How does a small protein get a grip on a surface crowded with acids? This site on a bacterial muramidase, an enzyme that cuts cell wall sugar chains, mixes aspartates and glutamates with aromatic rings and polar loops. Covering such groups takes away their water, and a binder has to offer something in return. Every structure and effect described here is a computed prediction, with no experiment to confirm it.

The target sequence: MAINTVIDLSHHNASPNFVQAAAGGITGVLHKATEGLDYVDPEYAVRRGPAQAAGLMWGAYHFGTGDDPVAQADHFLQTIGPDNAGMLLVLDFEENPNNSSMTLDQARAFVSRIQDQAGRWPGLYSGNYIKQLLGDQKDPVLALCWFWLAQYGSTAVVPPNWSGWTLWQYTDGVNGPQPHTAPGIGPCDRDQYFGEADALRVFWLNGGA

The starting minibinder, 69 residues long: LEFLKLFSEERQKIFEEKLDEELKSDKKQIFFNIFLKDKNGEDKVIEVSRERTDDGVYISFFLYKYRER

Co-folded model of the target and the binder:
């Protein structure tokens, strides 16, 4: 019922070889694009072309901060460019110990802006932070996003706001179940998709809609 | 807790104080993070969950490197 052919990366992952990753069974890459109001991951733009040329599906994520959420969404969309219909778009919703953390109100505004501008709800990536903030409560706006669970244990615990996870980041390359590495990449964040390969392709190339 | 050896005695005390404060909650399940620098100056995240069950109280810890930006 689940496949583990998705990885997620940032500039912290050195020198990915996307041809080797594709040959080794990886089919999709989600890459950090932006953070806050003005940060751009320095590897995003240079890696997109080579990854797609290797046959990998491409997606992007934005690390949310406590700054203006509509401005953050606009920064994210501007950075990834208008050719984004076949991409997964994700809000990375985590506690930020070094700056102010994005709030639930701000997350709702961010994802609504993505829907308004890109025509579809993004994914929401989170772990303990969304669980801490929502508990058992329902958020009808955030429920419109597909859920990307961050949890490096053997058992996925999904907040009741969602019926299940769509992606599960089961390892950070050190913790969680095997495998921790990907061919051509080395240790990295690896993700399971809840479904089979054809379904993943349809889901991704429709932009997560 | 074996992972605490990565932290100075001062940092271990900070961890224990934060943990004790969060564990005062009466909720059936709680989730939170503790952010600490280890002895090498690396930022670490300790993900904590606690569940109250019929059989007892269970607390889980996961330690990983915090990746800034």
């Amino acid at each position: 019922m689940a496949i583990n052919t998705v990885i997620d990366l940032s500039h912290h992952n050195a020198s990915p070889n996307f041809v080797q990753a594709a040959a080794g069974g990886i089919t999709g890459v989600l890459h950090k694009a932006t953070e806050g109001l003005d940060y751009v991951d320095p590897e995003y733009a240079v890696r997109r072309g080579p990854a797609q040329a290797a046959g990998l599906m491409w997606g992007a994520y934005h690390f949310g901060t406590g700054d203006d959420p509509v401005a953050q969404a606009d920064h994210f969309l501007q950075t990834i460019g208008p050719d984004n219909a076949g991409m997964l778009l994700v809000l990375d919703f985590e506690e930020n110990p070094n700056n102010s953390s994005m709030t639930l109100d701000q997350a709702r505004a961010f994802v609504s802006r993505i829907q308004d501008q890109a025509g579809r709800w993004p994914g929401l990536y989170s772990g303990n932070y969304i669980k801490q903030l929502l508990g058992d409560q329902k958020d009808p706006v955030l429920a419109l996003c597909w859920f990307w669970l961050a949890q490096y244990g053997s058992t996925a615990v999904v907040p009741p706001n969602w019926s299940g996870w769509t992606l599960w980041q089961y390892t950070d390359g050190v913790n969680g179940p095997q495998p921790h590495t990907a061919p051509g990449i080395g240790p990295c964040d690896r993700d399971q998709y809840f479904g089979e390969a054809d379904a993943l392709r349809v889901f991704w190339l429709n932009g997560g809609a | 807790l074996e992972f605490l050896k990565l932290f100075s005695e001062e940092r271990q005390k900070i961890f224990e104080e934060k943990l004790d404060e969060e564990l005062k909650s009466d909720k059936k399940q709680i989730f939170f993070n503790i952010f600490l620098k280890d002895k090498n100056g690396e930022d670490k995240v300790i993900e904590v969950s606690r569940e109250r069950t019929d059989d007892g109280v269970y607390i889980s810890f996961f330690l990983y490197k915090y990746r800034e930006r």

The binder meets the site with three strands and a tail. Its first strand runs past the target's Asn128, Lys131, Glu95 and Pro97, its third lies against the target's Tyr152, and its tail reaches the target's His12 and Glu35. Each step edits the working design, the best so far, and is compared with it.

The first step is E68P, which, according to the prediction, makes the binder better at holding the target. This tail position hydrogen-bonds to the target's His12 through its backbone, and proline keeps that bond. It may help by stiffening the tail or by removing a negative charge near an acidic surface. Elsewhere, the binder's Phe31 gains contact with the target's Gln132, and its Asn33 bonds to the target's Glu95. Pro68 joins the working design.

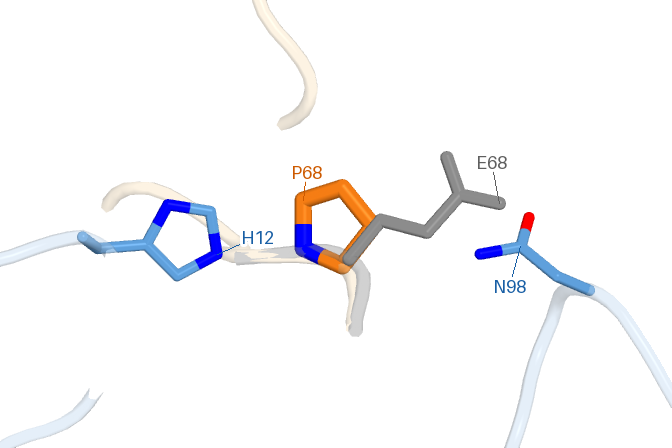
E68P beside the target's His12 and Asn98, with the old side chain in gray, the new one in orange and target residues in blue. The close-ups each come from a single predicted structure, whose polar contacts are dashed; only those that persist from model to model count as bonds in the text.

For F32D+N33D+F62L+Y64D, the predicted binding outlook is strongly negative. The binder no longer settles into a reliable position. Previously, its Phe32 backbone and Asn33 bonded to the target's Asn128, while its Phe62 and Tyr64 rested on the target's Tyr152. Shedding aromatic rings while adding acids could well be the trouble, but no single edit can be blamed. All are dropped.

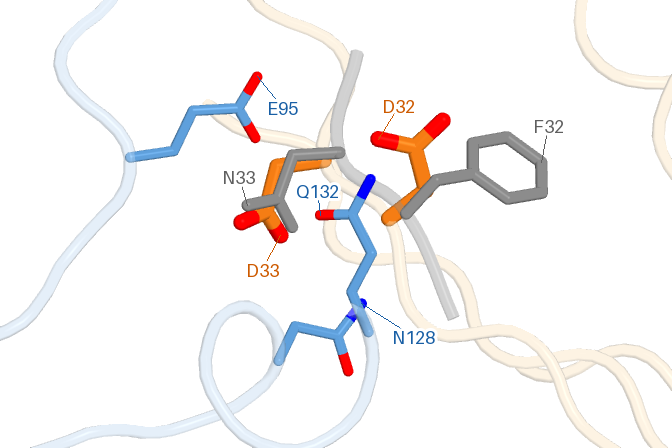
N33D and F32D, laid onto the earlier design's pose, with the target's Glu95, Asn128 and Gln132.

F31M+F32D+F35M+Y66E sharply weakens predicted affinity and is also dropped. The binder's Phe31 had covered the target's Asn128, Lys131 and Gln132, and its Phe35 and Tyr66 had both touched the target's Pro97. Flat rings suit the face of a proline, and flexible or acidic replacements may be poor substitutes. With no trustworthy pose to inspect, that remains an inference.

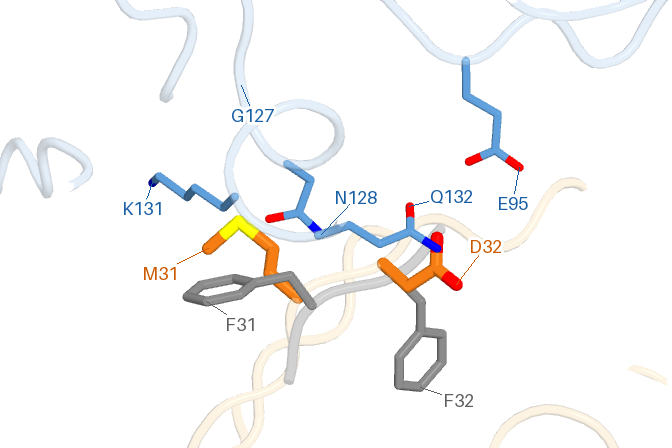
F31M and F32D, laid onto the earlier design's pose, with the target's Glu95, Gly127, Asn128, Lys131 and Gln132.

In this model, E47D appears to leave the binder worse at binding the target. The shorter acid, on the second strand, still touches the target's Asn128. However, the binder's Asn33 loses its bond to the target's Glu95, and its Arg69 leaves the target's Tyr39. The local contact does not explain those shifts. Glu47 stays.

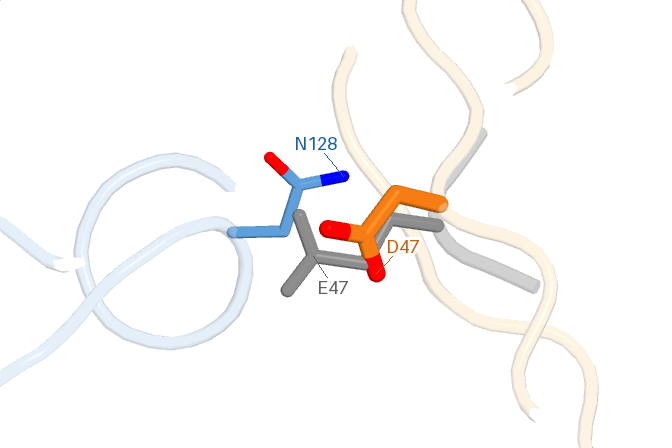
E47D next to the target's Asn128.

The prediction for F32M is a weaker hold on the target. Methionine keeps the backbone hydrogen bond to the target's Asn128, but the binder's neighboring Asn33 loses its own bond to that residue. Perhaps the phenylalanine ring helps seat the strand so that both can form. The working design keeps Phe32.

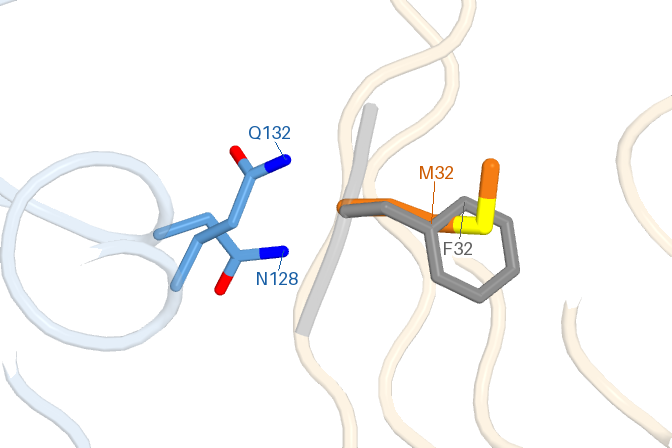
F32M with the target's Asn128 and Gln132.

With F32N+F35R+K65H+P68H, the computed outlook for binding is very poor. No dependable complex emerges. The set removes the ring beside the first strand's bond to the target's Asn128, the ring against the target's Glu95 and Pro97, and the tail proline, while the binder's Lys65 had no lasting contact to lose. These effects cannot be separated, and none of the edits is kept.

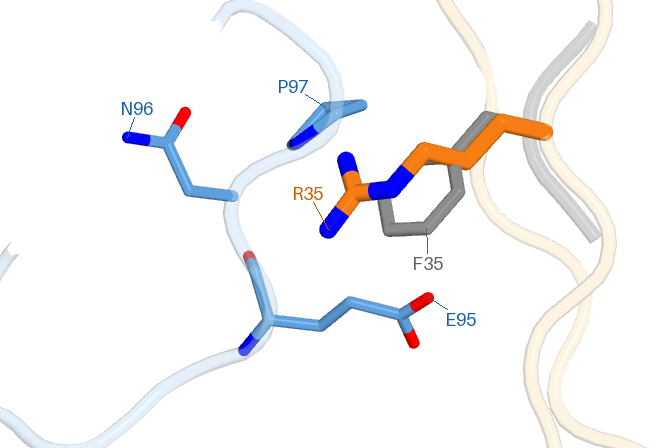
F35R, laid onto the earlier design's pose, with the target's Glu95, Asn96 and Pro97.

S8D+K27R+N40K+F62L improves predicted affinity. The binder's new Arg27 hydrogen-bonds to the backbone of the target's Gln132, where lysine made no stable contact, and its Leu62 takes over the packing against the target's Tyr152. Binder positions 8 and 40 remain free of steady contacts.

The interface also adjusts. The binder's Phe31 trades the target's Gln132 for Val157, and its Arg69 picks up the target's Glu94 and Tyr125, while its Asn33 lets go of the target's Glu95 and its Glu47 of the target's Asn128. This step cannot divide the credit, and all four edits carry forward.

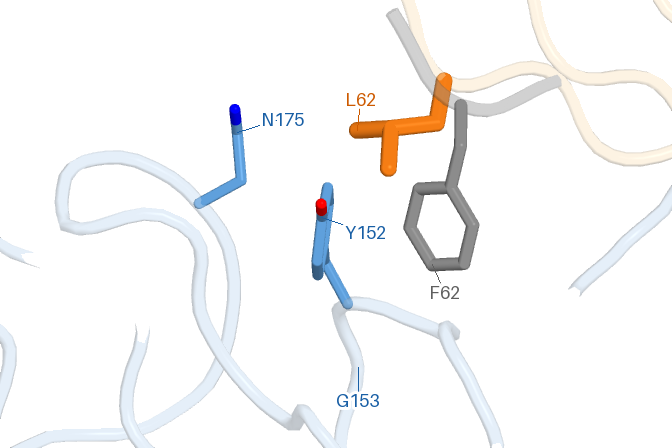
F62L with the target's Tyr152, Gly153 and Asn175.

D38N+D43L+K44M+V45K appears, in the model, to make the binder better at binding. None of these positions had a steady contact before. Now, on the second strand, the binder's Leu43 packs against the target's Pro97 and its Lys45 forms a salt bridge with the target's Glu94. A nonpolar side chain for a proline and a cation for an acid are plausible sources of the gain, though neither is tested alone.

The binder's Asn38 and Met44 make no lasting contact. Its Glu22 and Phe32 engage the target's Gln132 and its Asn33 regains the target's Glu95, although its Arg69 loses the hydrogen bond to the target's Tyr125. This becomes the working design.

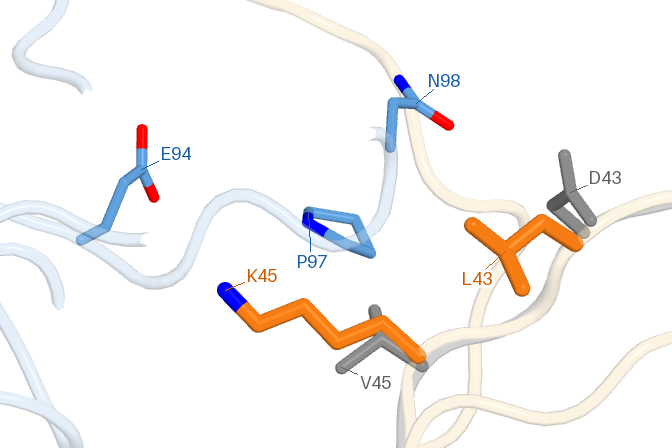
D43L and V45K with the target's Glu94, Pro97 and Asn98.

According to the prediction, L43R+Y64D+P68V+R69E loosens the binder's hold. In the working design, the binder's Arg69 now sits among the target's Asp8, Asp92, Glu94 and Asp189, forming salt bridges with them. Glutamate forfeits those bridges and lies against the target's Tyr39 instead. The binder's Asp64 gives up packing on the target's Tyr152 and lands near the like-charged target Asp172.

The binder's Arg43 keeps the target's Pro97 and adds a bond to Asn98, and its Val68 preserves the backbone bond to the target's His12. The new acids are therefore the likelier culprits. The set is discarded.

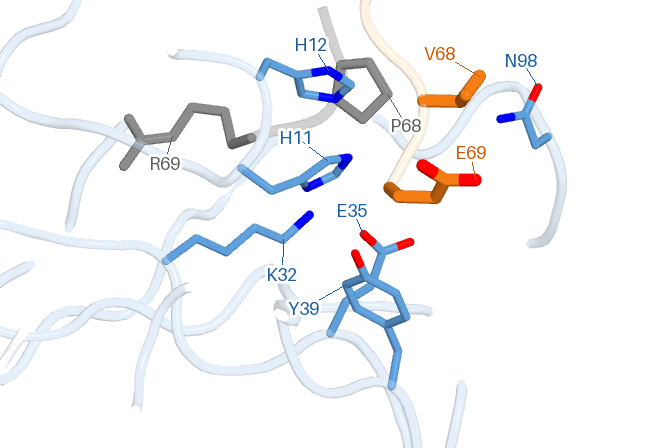
R69E and P68V, with the old binder laid onto the new pose, near the target's His11, His12, Lys32, Glu35, Tyr39 and Asn98.

The binding outlook for L62F is likely negative. Leucine on the third strand touches the target's Tyr152 and Asn175, whereas the restored phenylalanine holds neither steadily, and the binder's Glu22 loses the target's Gln132. This reversal isolates one earlier edit and suggests that the smaller, branched side chain fits better in this design. Leu62 remains.

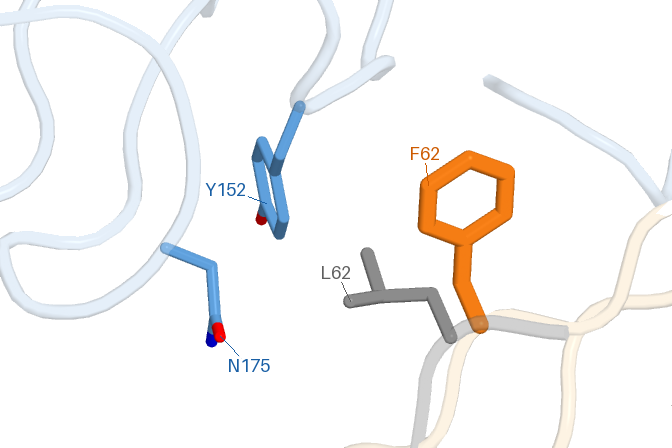
L62F with the target's Tyr152 and Asn175.

R69K leaves predicted affinity about where it is. Lysine keeps the salt bridges to the target's Asp8 and Asp189, loses those to Asp92 and Glu94, and adds hydrogen bonds to the target's Tyr125 and Gln169. Either cation seems able to serve this acidic pocket. With nothing gained, Arg69 stays.

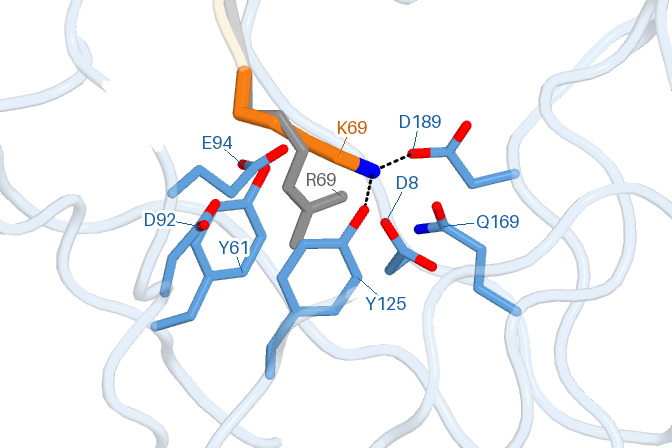
R69K among the target's Asp8, Tyr61, Asp92, Glu94, Tyr125, Gln169 and Asp189.

In this model, Q29R+F35I+E47D+R69K leaves the binder far worse at binding. Its placement becomes uncertain. The binder's Gln29 had only grazed the target's Val157, and its Glu47 the target's Asn128 and Tyr152, while its Phe35 lay against the target's Glu95 and Pro97. R69K was tolerated alone and E47D hurt an earlier design, so suspicion falls on E47D, the lost ring, the new Arg29 or their combination. Nothing carries forward.

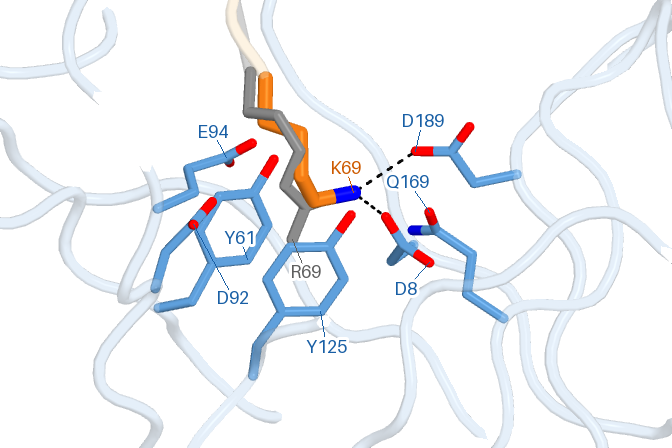
R69K with the target's Asp8, Tyr61, Asp92, Glu94, Tyr125, Gln169 and Asp189.

N33D is predicted to make the binder no better or worse at holding the target. Aspartate keeps the hydrogen bond to the target's Asn128 but replaces the bond to the target's Glu95 with a like-charge encounter, and the binder's Leu62 slips off the target's Asn175. The contacts do not explain why this costs so little. Asn33 is retained.

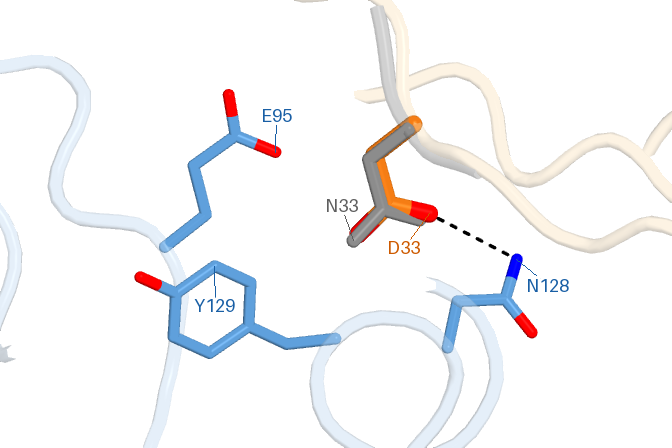
N33D with the target's Glu95, Asn128 and Tyr129.

For F31L, the modelled binding outlook is strongly negative. Leucine still touches the target's Asn128 and Lys131 but no longer reaches Val157. The binder's Glu47 settles against the target's Asn128, yet its Lys45 salt bridge, Glu22 hydrogen bond and Asn33 packing all disappear. A broad ring here may steady the wider interface. Phe31 stays.

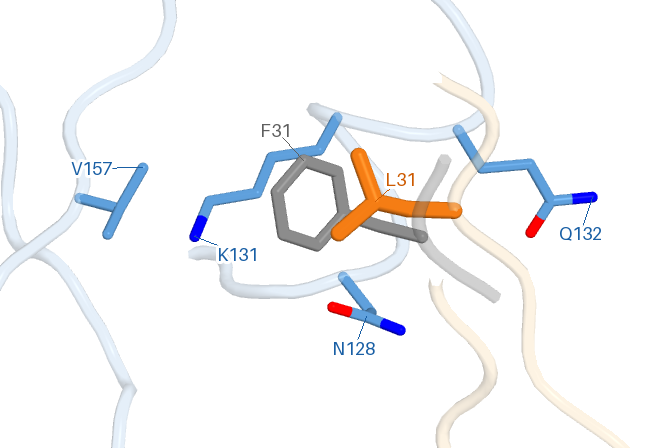
F31L with the target's Asn128, Lys131, Gln132 and Val157.

F31Y leaves predicted affinity essentially unchanged. Tyrosine packs against the target's Asn128 and Lys131 and, like leucine, misses Val157. That points to the aromatic ring, more than the Val157 contact, as what matters. The binder's Arg27 regains the backbone of the target's Gln132, while its Arg67 loses a salt bridge to the target's Asp172. The edit is not adopted.

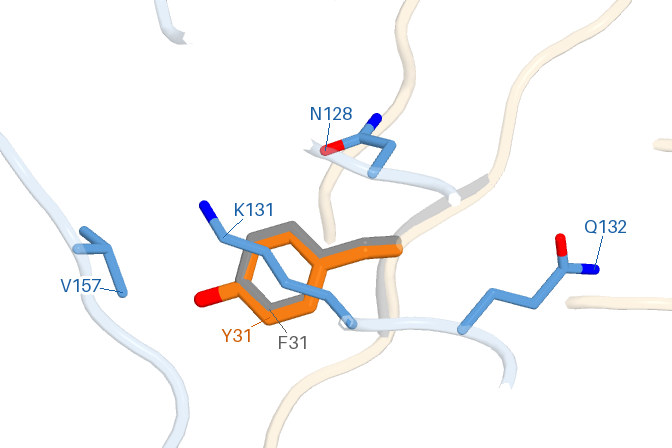
F31Y with the target's Asn128, Lys131, Gln132 and Val157.

The best design overall combines E68P, S8D+K27R+N40K+F62L and D38N+D43L+K44M+V45K. It is predicted to bind far better than the starting design, with a confidently modelled interface.

Its sequence: LEFLKLFDEERQKIFEEKLDEELKSDRKQIFFNIFLKNKKGELMKIEVSRERTDDGVYISFLLYKYRPR

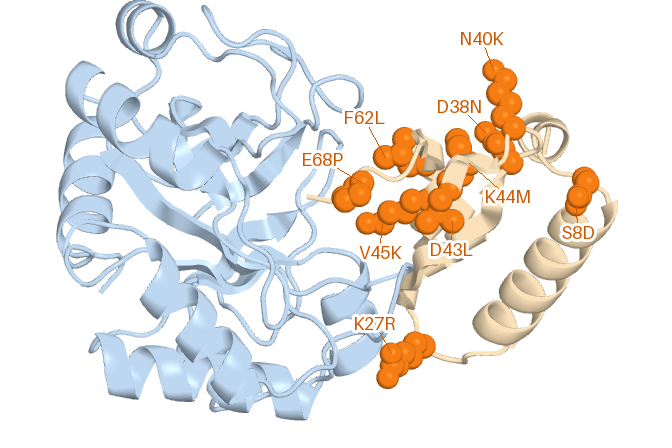
The final complex, with the target in pale blue, the binder in pale orange and side chains that differ from the start as orange spheres.

So what does this target want? On the binder's first strand, the predictions favor an aromatic ring at position 31, against the target's Asn128 and Lys131, and phenylalanine at 32. Position 33 can bond to the target's Asn128 as either asparagine or aspartate. Glutamate is preferred to aspartate at binder position 47, leucine to phenylalanine at 62, and proline to glutamate at 68. The target's acidic pocket takes arginine or lysine equally well at binder position 69.

With less certainty, because these positions changed only in groups, the predictions favor the binder's Phe35, Leu43 and Tyr66 around the target's Pro97, its Lys45 beside the target's Glu94, and its Tyr64 on the target's Tyr152. They argue against stripping rings from the first strand, and against acids at binder positions 64 and 69, where the target already has negative charge waiting.